Researcher: How does a binder cover a greasy cavity whose rim is crowded with arginine and lysine? That is the problem posed by this Pseudorhodobacter protein of the polyketide cyclase / dehydrase and lipid transport family.

The target is: MKLTAKEDIEAPIAFVNAVLTDFETWERAAMRRGADVERTDRMPALGVGMEWKVAFTFRGKTRKLNIKLASMLAEQSLGFDVMSKPAEAVFGIEMAEMGPRRTRIVLTMELKPRTLAARLFLQSLKLAKAKVNRRFTLRLSQLCAGVEDRYRNREKV

The starting minibinder, of 75 residues, is: GPSSGEDRDAWSLLRDVLVLVAAGDDEGVKTLEDAKKFALDDFKAFLADDGDADEESEASVADEDAELATVEESQ

In silico complex, binder last:
Amino acid sequence: MKLTAKEDIEAPIAFVNAVLTDFETWERAAMRRGADVERTDRMPALGVGMEWKVAFTFRGKTRKLNIKLASMLAEQSLGFDVMSKPAEAVFGIEMAEMGPRRTRIVLTMELKPRTLAARLFLQSLKLAKAKVNRRFTLRLSQLCAGVEDRYRNREKV
Amino acid sequence: GPSSGEDRDAWSLLRDVLVLVAAGDDEGVKTLEDAKKFALDDFKAFLADDGDADEESEASVADEDAELATVEESQ
């Protein structure tokens, strides 16, 4: 199953790329919400091959997954392989410069189930795909608005 | 600047993605009917978990979720 969302950000692509690749800020956000994240690679710097082991609680059950940065082209794209026991996904972020202070973000996610319950979950998701995709787009829009605000406040300083 | 709003928005997106990948973990589920119920319960919980309404303080459920937001964006 494939989900997609797109949104424009009123900020330069270099700024947007810097926000998206600031992994420590995103890790901190996750830890503030109680997730357990551990780097499991030995990479000395930012790059393809970075890997995280993640654990979180959903519906009273601990869920675990592994995330790998599988591709990275600065100011163009990020690609991640996400693996869990019930499912796997490829998650993509594409950036396109639409102007000197305008960047388009396209998120893509392709889900593949590995268990019976995951297949049944995915069937329910497909029946509600329009609603789920609108929620995905709303989440991206909220994130993009925050990035715009961060850029505007940075310019005023 | 207003960085706390950004953390919540980032988490909301990434939590949704991570739940989508982690849903349907039917370890210990042995029948088709139980697997169907488990999948429906996960789906209902996903739809009910509107990030705007569910904040930092849903700690017991969301404690391990916070790390996923950063990893998803850094993906």

Modeller: It has to bury nonpolar surface without stranding those charges. All structures and binding effects here are computed, not measured. Each trial edits the best design so far, the parent sequence.

Researcher: Binder Leu20, in helix 1, rests against target Met109, Leu111, Phe121 and Leu125, while Asp63, in helix 3, has no lasting contact. Do Leu20Met and Asp63Leu together make a weaker binder?

Modeller: No, a stronger one is predicted, and it becomes the parent sequence. The pose shifts, and Met20 trades target Phe121 for Leu3, while Leu63 finds no regular partner. Flexible methionine may suit the cavity better, but neither edit is tested alone.

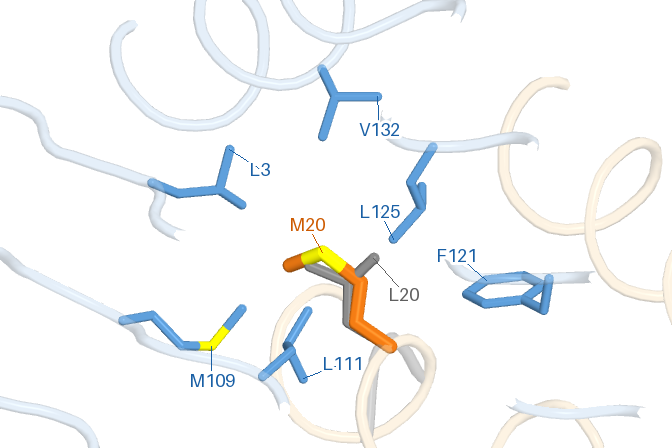
Leu20Met, with the old side chain gray, the new one orange, and target Leu3, Met109, Leu111, Phe121, Leu125 and Val132 blue. In every panel, a dashed line is a polar contact in that particular model; only those that persist from model to model count as bonds in the text.

Researcher: Binder Glu67, in helix 3, has no settled target contact. Is Glu67Trp bad news for binding?

Modeller: Neither good nor bad in the predictions, so the parent sequence stays. The tryptophan finds no consistent partner either, which probably explains it.

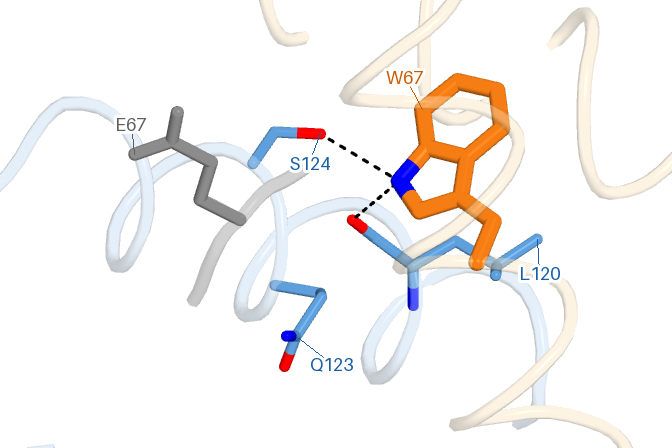
Glu67Trp near target Leu120, Gln123 and Ser124, with the old binder laid onto the new pose.

Researcher: Binder Asp65, on the same helix, also lacks a partner. Does the Asp65Glu change weaken binding?

Modeller: Predicted binding is equivalent, and the edit is dropped. Binder Glu27 gains a salt bridge to target Lys61, but Glu65 itself keeps the same charge and stays unengaged.

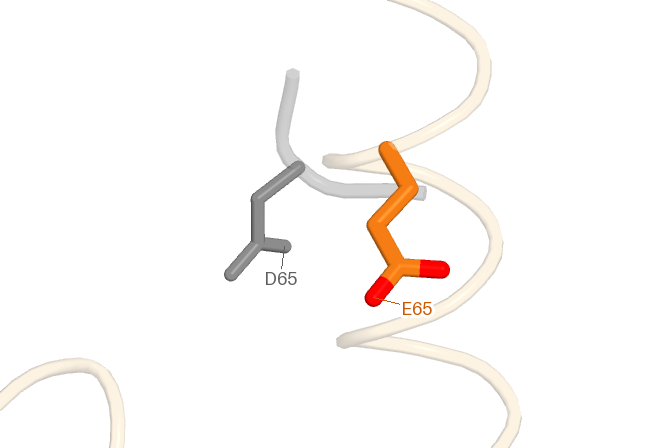
Asp65Glu, with the old binder laid onto the new pose and no target residue close enough to draw.

Researcher: Binder Ala10, in helix 1, touches target Trp26. What does Ala10Arg do to binding?

Modeller: It strengthens predicted binding and is carried forward. In a shifted pose, Arg10 lies against target Thr25 as well as Trp26. Its long side chain may bury enough surface to outweigh the like charge of target Arg150 nearby.

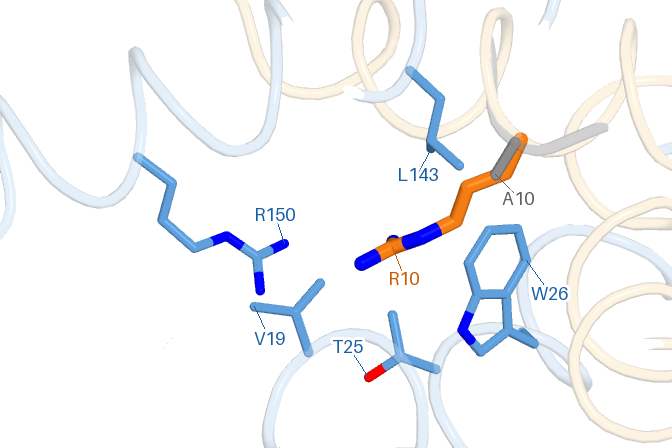
Ala10Arg with target Val19, Thr25, Trp26, Leu143 and Arg150.

Researcher: Binder Val61, in helix 3, has no regular contact, and Ser74, in the tail, grazes target Ile67, Phe80 and Val82. Should Val61Phe with Ser74Trp be considered a gain-of-binding variant?

Modeller: No, it is computed to be neutral, and neither edit is kept. The pose moves and Trp74 meets target Leu127, while Phe61 stays unengaged. A contact from a presumably mobile tail may be worth little.

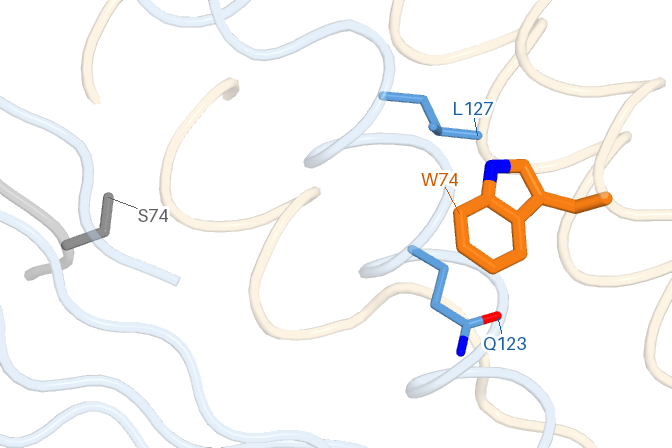
Ser74Trp with target Gln123 and Leu127, the old binder superimposed on the new pose.

Researcher: Neither Leu63 nor Ala66 in binder helix 3 holds a target contact. What would you expect Leu63Tyr with Ala66Val to do to binding strength?

Modeller: Probably nothing, according to the predictions, so the parent sequence stands. As the pose shifts, binder Ala35 meets target Ala117. Val66 only brushes target Leu127 and Tyr63 has no stable partner, so the added bulk seems to bury little.

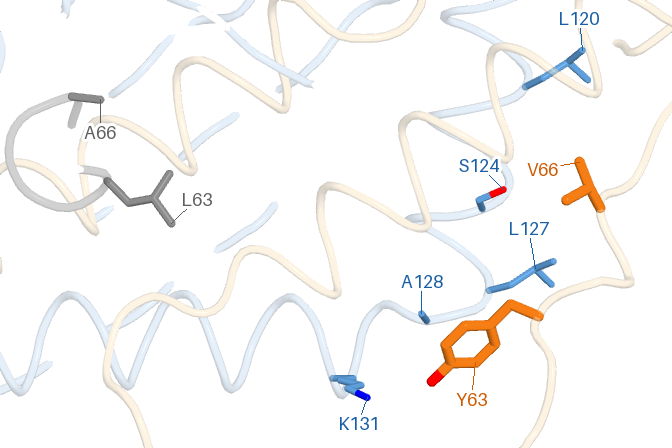
Ala66Val and Leu63Tyr with target Leu120, Ser124, Leu127, Ala128 and Lys131, the old binder superimposed on the new pose.

Researcher: Binder Phe38, in helix 2, leans on target Lys61. Does Phe38Val make a weaker binder?

Modeller: No, the model favors it, and it joins the parent sequence. The binder resettles with Val38 and Ala35 against target Ala117. Binder Asp26 gives up its contacts with that alanine and forms a salt bridge to target Lys85. The smaller side chain may let helix 2 and the preceding loop seat better.

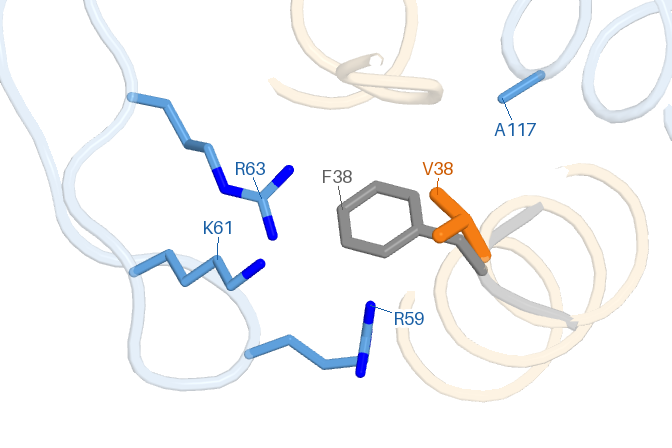
Phe38Val with target Arg59, Lys61, Arg63 and Ala117.

Researcher: Binder Glu64, in helix 3, makes no lasting contact. Is Glu64Val bad news for binding?

Modeller: It is predicted to be neither good nor bad, and is set aside. Val64 does reach target Ser124 and Leu127 in an altered pose, with further contacts at target Ala128 and Lys131. However, binder Asp42 loses its salt bridge to target Arg63, so gains and losses may cancel.

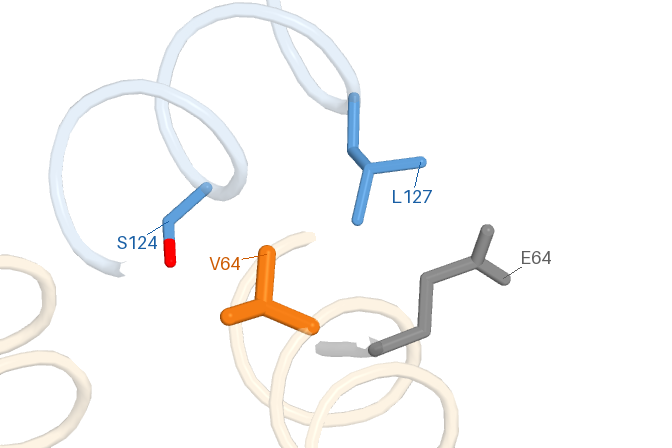
Glu64Val with target Ser124 and Leu127, the old binder laid onto the new pose.

Researcher: Binder Asp49, in the loop after helix 2, skims target Arg135 and Arg139. Does the Asp49Leu change weaken binding?

Modeller: Modelled binding is just equivalent, leaving the parent sequence as it is. The pose shifts and Leu49 lies against target Phe58. That nonpolar contact may only repay the loss of an acid near the positive rim.

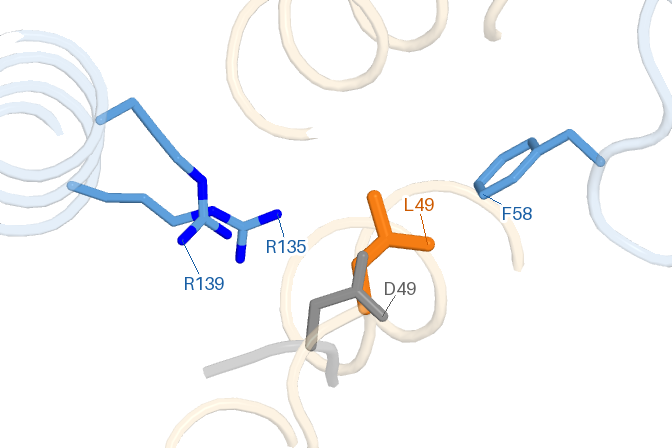
Asp49Leu with target Phe58, Arg135 and Arg139.

Researcher: Binder Asp7, in helix 1, touches target Ala29 and forms a salt bridge with Arg32. In helix 2, Val38 touches target Ala117, and Phe43 meets target Phe121, Ser124 and Leu125. What do Asp7Gly, Val38Asn and Phe43Leu together do to binding?

Modeller: They weaken predicted binding and are discarded. In the changed pose, Gly7 has no salt bridge, Asn38 leaves target Ala117 to hydrogen-bond with Arg59, and Leu43 exchanges target Phe121 for Ala128. Lost charge pairing, lost aromatic packing or glycine's poor helix propensity could each contribute, and this trial cannot separate them.

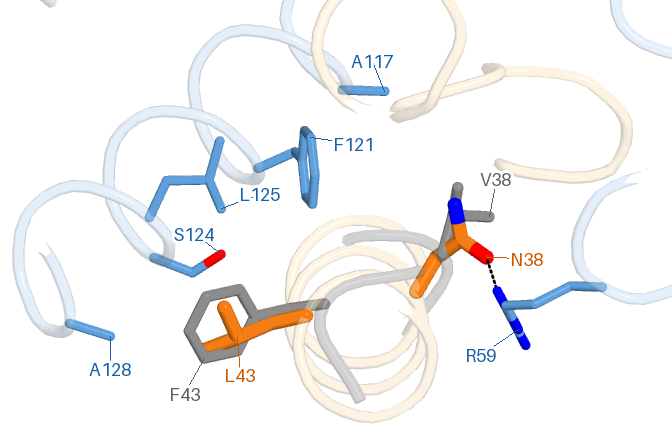
Phe43Leu and Val38Asn with target Arg59, Ala117, Phe121, Ser124, Leu125 and Ala128.

Researcher: Binder Leu63 now lightly touches target Leu120 and Ser124. Should Leu63Phe count as a gain-of-binding variant?

Modeller: No, the prediction is neutral, and leucine stays. The ring makes the same glancing contacts, suggesting that this position is too peripheral for size to matter.

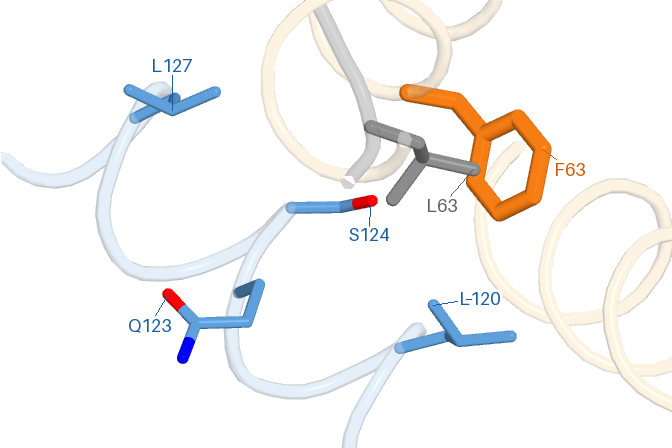
Leu63Phe with target Leu120, Gln123, Ser124 and Leu127.

Researcher: Binder Ala62, in helix 3, sits against target Leu127. What would you expect from Ala62Phe?

Modeller: Probably no change in binding, by the model, so it is not kept. The pose moves, Phe62 lies on target Lys131, and binder Asp26 loses its salt bridge to target Lys85. The ring seems to relocate contact more than add it.

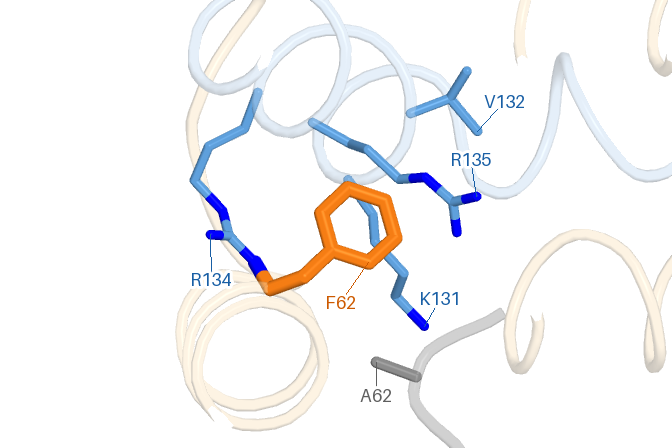
Ala62Phe with target Lys131, Val132, Arg134 and Arg135, the old binder laid onto the new pose.

Researcher: In binder helix 1, Asp7 pairs with target Arg32, Ser12 rests on target Arg139, and Asp16 pairs with target Arg135 and Arg139. Do Asp7Asn, Ser12Glu and Asp16Ser make a weaker binder?

Modeller: No, predicted binding is unchanged, as is the parent sequence. Those salt bridges vanish, Asn7 retains contact with target Ala29, and Glu12 and Ser16 merely graze target Arg139. The shifted helix may compensate, since binder Leu13 gains target Leu140 and binder Val17 gains target Phe136.

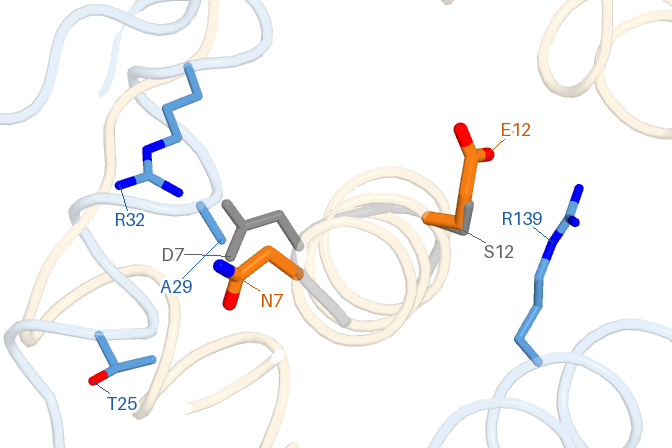
Asp7Asn and Ser12Glu with target Thr25, Ala29, Arg32 and Arg139.

Researcher: Binder Asp49 still skims target Arg135 and Arg139, while binder Glu64 and Glu67 lack firm contacts. Is combining Asp49Leu, Glu64Val and Glu67Trp bad news for binding?

Modeller: No, the prediction is good news, and all three enter the parent sequence. With the pose adjusted, Leu49 meets target Phe58, Val64 meets target Ser124 and Leu127, and Trp67 covers target Leu120, Gln123 and Leu127. Binder Asp52 also gains a salt bridge to target Arg139.

Each edit is neutral alone, though for Glu67Trp that comparison involves an earlier parent sequence. Val64 and Trp67, a helical turn apart, may form a joint nonpolar patch, but no single edit can take the credit.

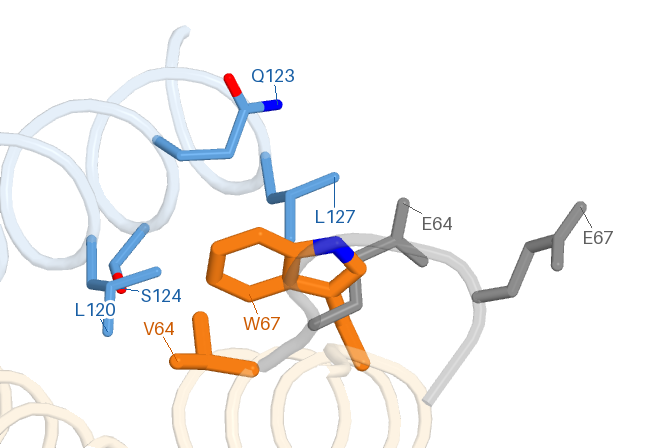
Glu67Trp and Glu64Val with target Leu120, Gln123, Ser124 and Leu127, the old binder superimposed on the new pose.

Researcher: Binder Leu18, in helix 1, nestles against target Phe56 and Leu65. Does the Leu18Phe change weaken binding?

Modeller: It is computed to be equivalent, and leucine remains. Phe18 additionally reaches target Val54 and Ile67, but binder Val21 and Ala22 lose target Leu65. The ring appears to redistribute packing in the cavity without improving it.

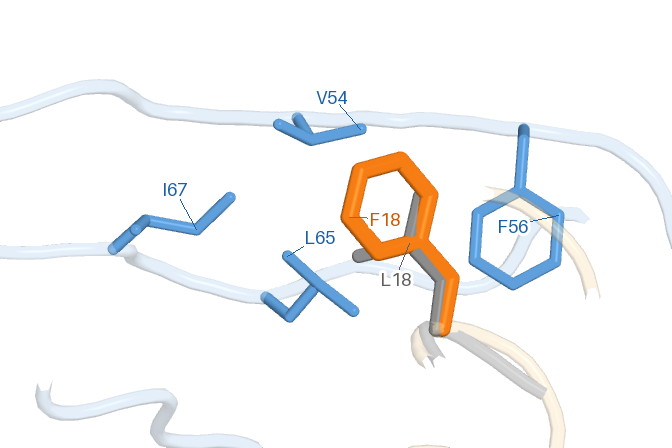
Leu18Phe with target Val54, Phe56, Leu65 and Ile67.

Researcher: Binder Leu14, also in helix 1, only brushes target Ala30. What does Leu14Trp do to binding?

Modeller: Nothing notable; predicted binding holds steady, and the edit is dropped. Trp14 reaches target Trp26, Ile67, Phe80 and Phe91. Possibly offsetting that, binder Met20 loses target Leu111, and binder Arg15 comes near the like charges of target Arg135 and Arg139.

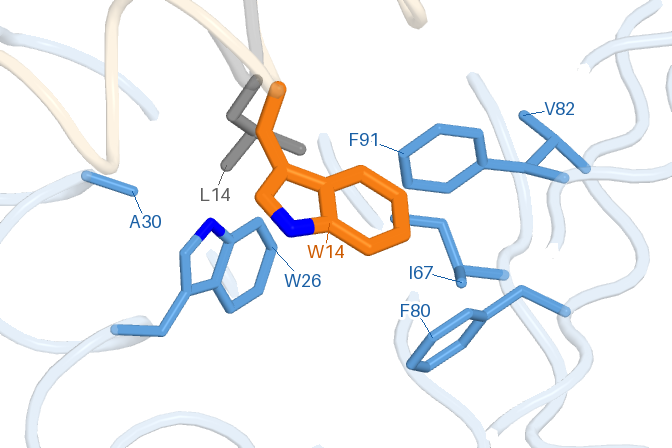
Leu14Trp with target Trp26, Ala30, Ile67, Phe80, Val82 and Phe91.

Researcher: Binder Phe46, in helix 2, contacts target Phe121, Leu125, Val132 and Arg135, and its backbone hydrogen-bonds to that arginine. What would you expect Phe46Leu to do?

Modeller: Probably nothing to binding, the predictions say, so phenylalanine stays. Leu46 keeps the hydrogen bond but loses the packing. Binder Met20 gains target Phe121 and binder Asp52 pairs with target Arg135, yet the contacts do not fully explain the tolerance.

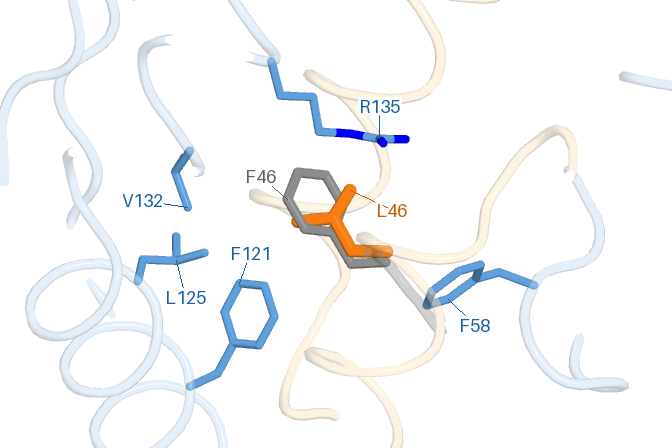
Phe46Leu with target Phe58, Phe121, Leu125, Val132 and Arg135.

Researcher: Which design is best overall?

Modeller: The one carrying Ala10Arg, Leu20Met, Phe38Val, Asp49Leu, Asp63Leu, Glu64Val and Glu67Trp. It is predicted to bind far better than the start, with a confidently modelled interface.

Its sequence is: GPSSGEDRDRWSLLRDVLVMVAAGDDEGVKTLEDAKKVALDDFKAFLALDGDADEESEASVALVDAWLATVEESQ

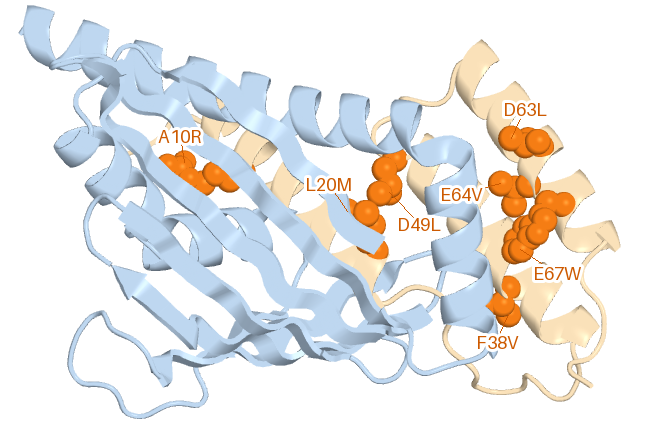
The whole final complex, with the target pale blue, the binder pale orange and side chains that differ from the start as orange spheres.

Researcher: What does this target want from a binder?

Modeller: The predictions favor a nonpolar face on helix 1, with binder Leu13, Val17, Leu18, Val19, Met20 and Val21 in the cavity, and the long Arg10 over target Thr25 and Trp26. On helix 2 they favor compact Val38 beside target Ala117, with binder Phe43 and Phe46 against target Phe121 and Leu125, though leucine serves at 46. They also favor nonpolar residues together at binder positions 49, 64 and 67, covering target Phe58 and the helix from Leu120 to Leu127.

Binder acids such as Asp26, Asp41, Asp42 and Asp52 meet the positive rim, although the salt bridges from positions 7 and 16 are dispensable in one combination. The predictions argue against a bulky ring at 38, and against combining Gly7, Asn38 and Leu43. They give no reward for simply enlarging binder residues 14, 18, 62 or 63, even where the larger side chain touches more of the target.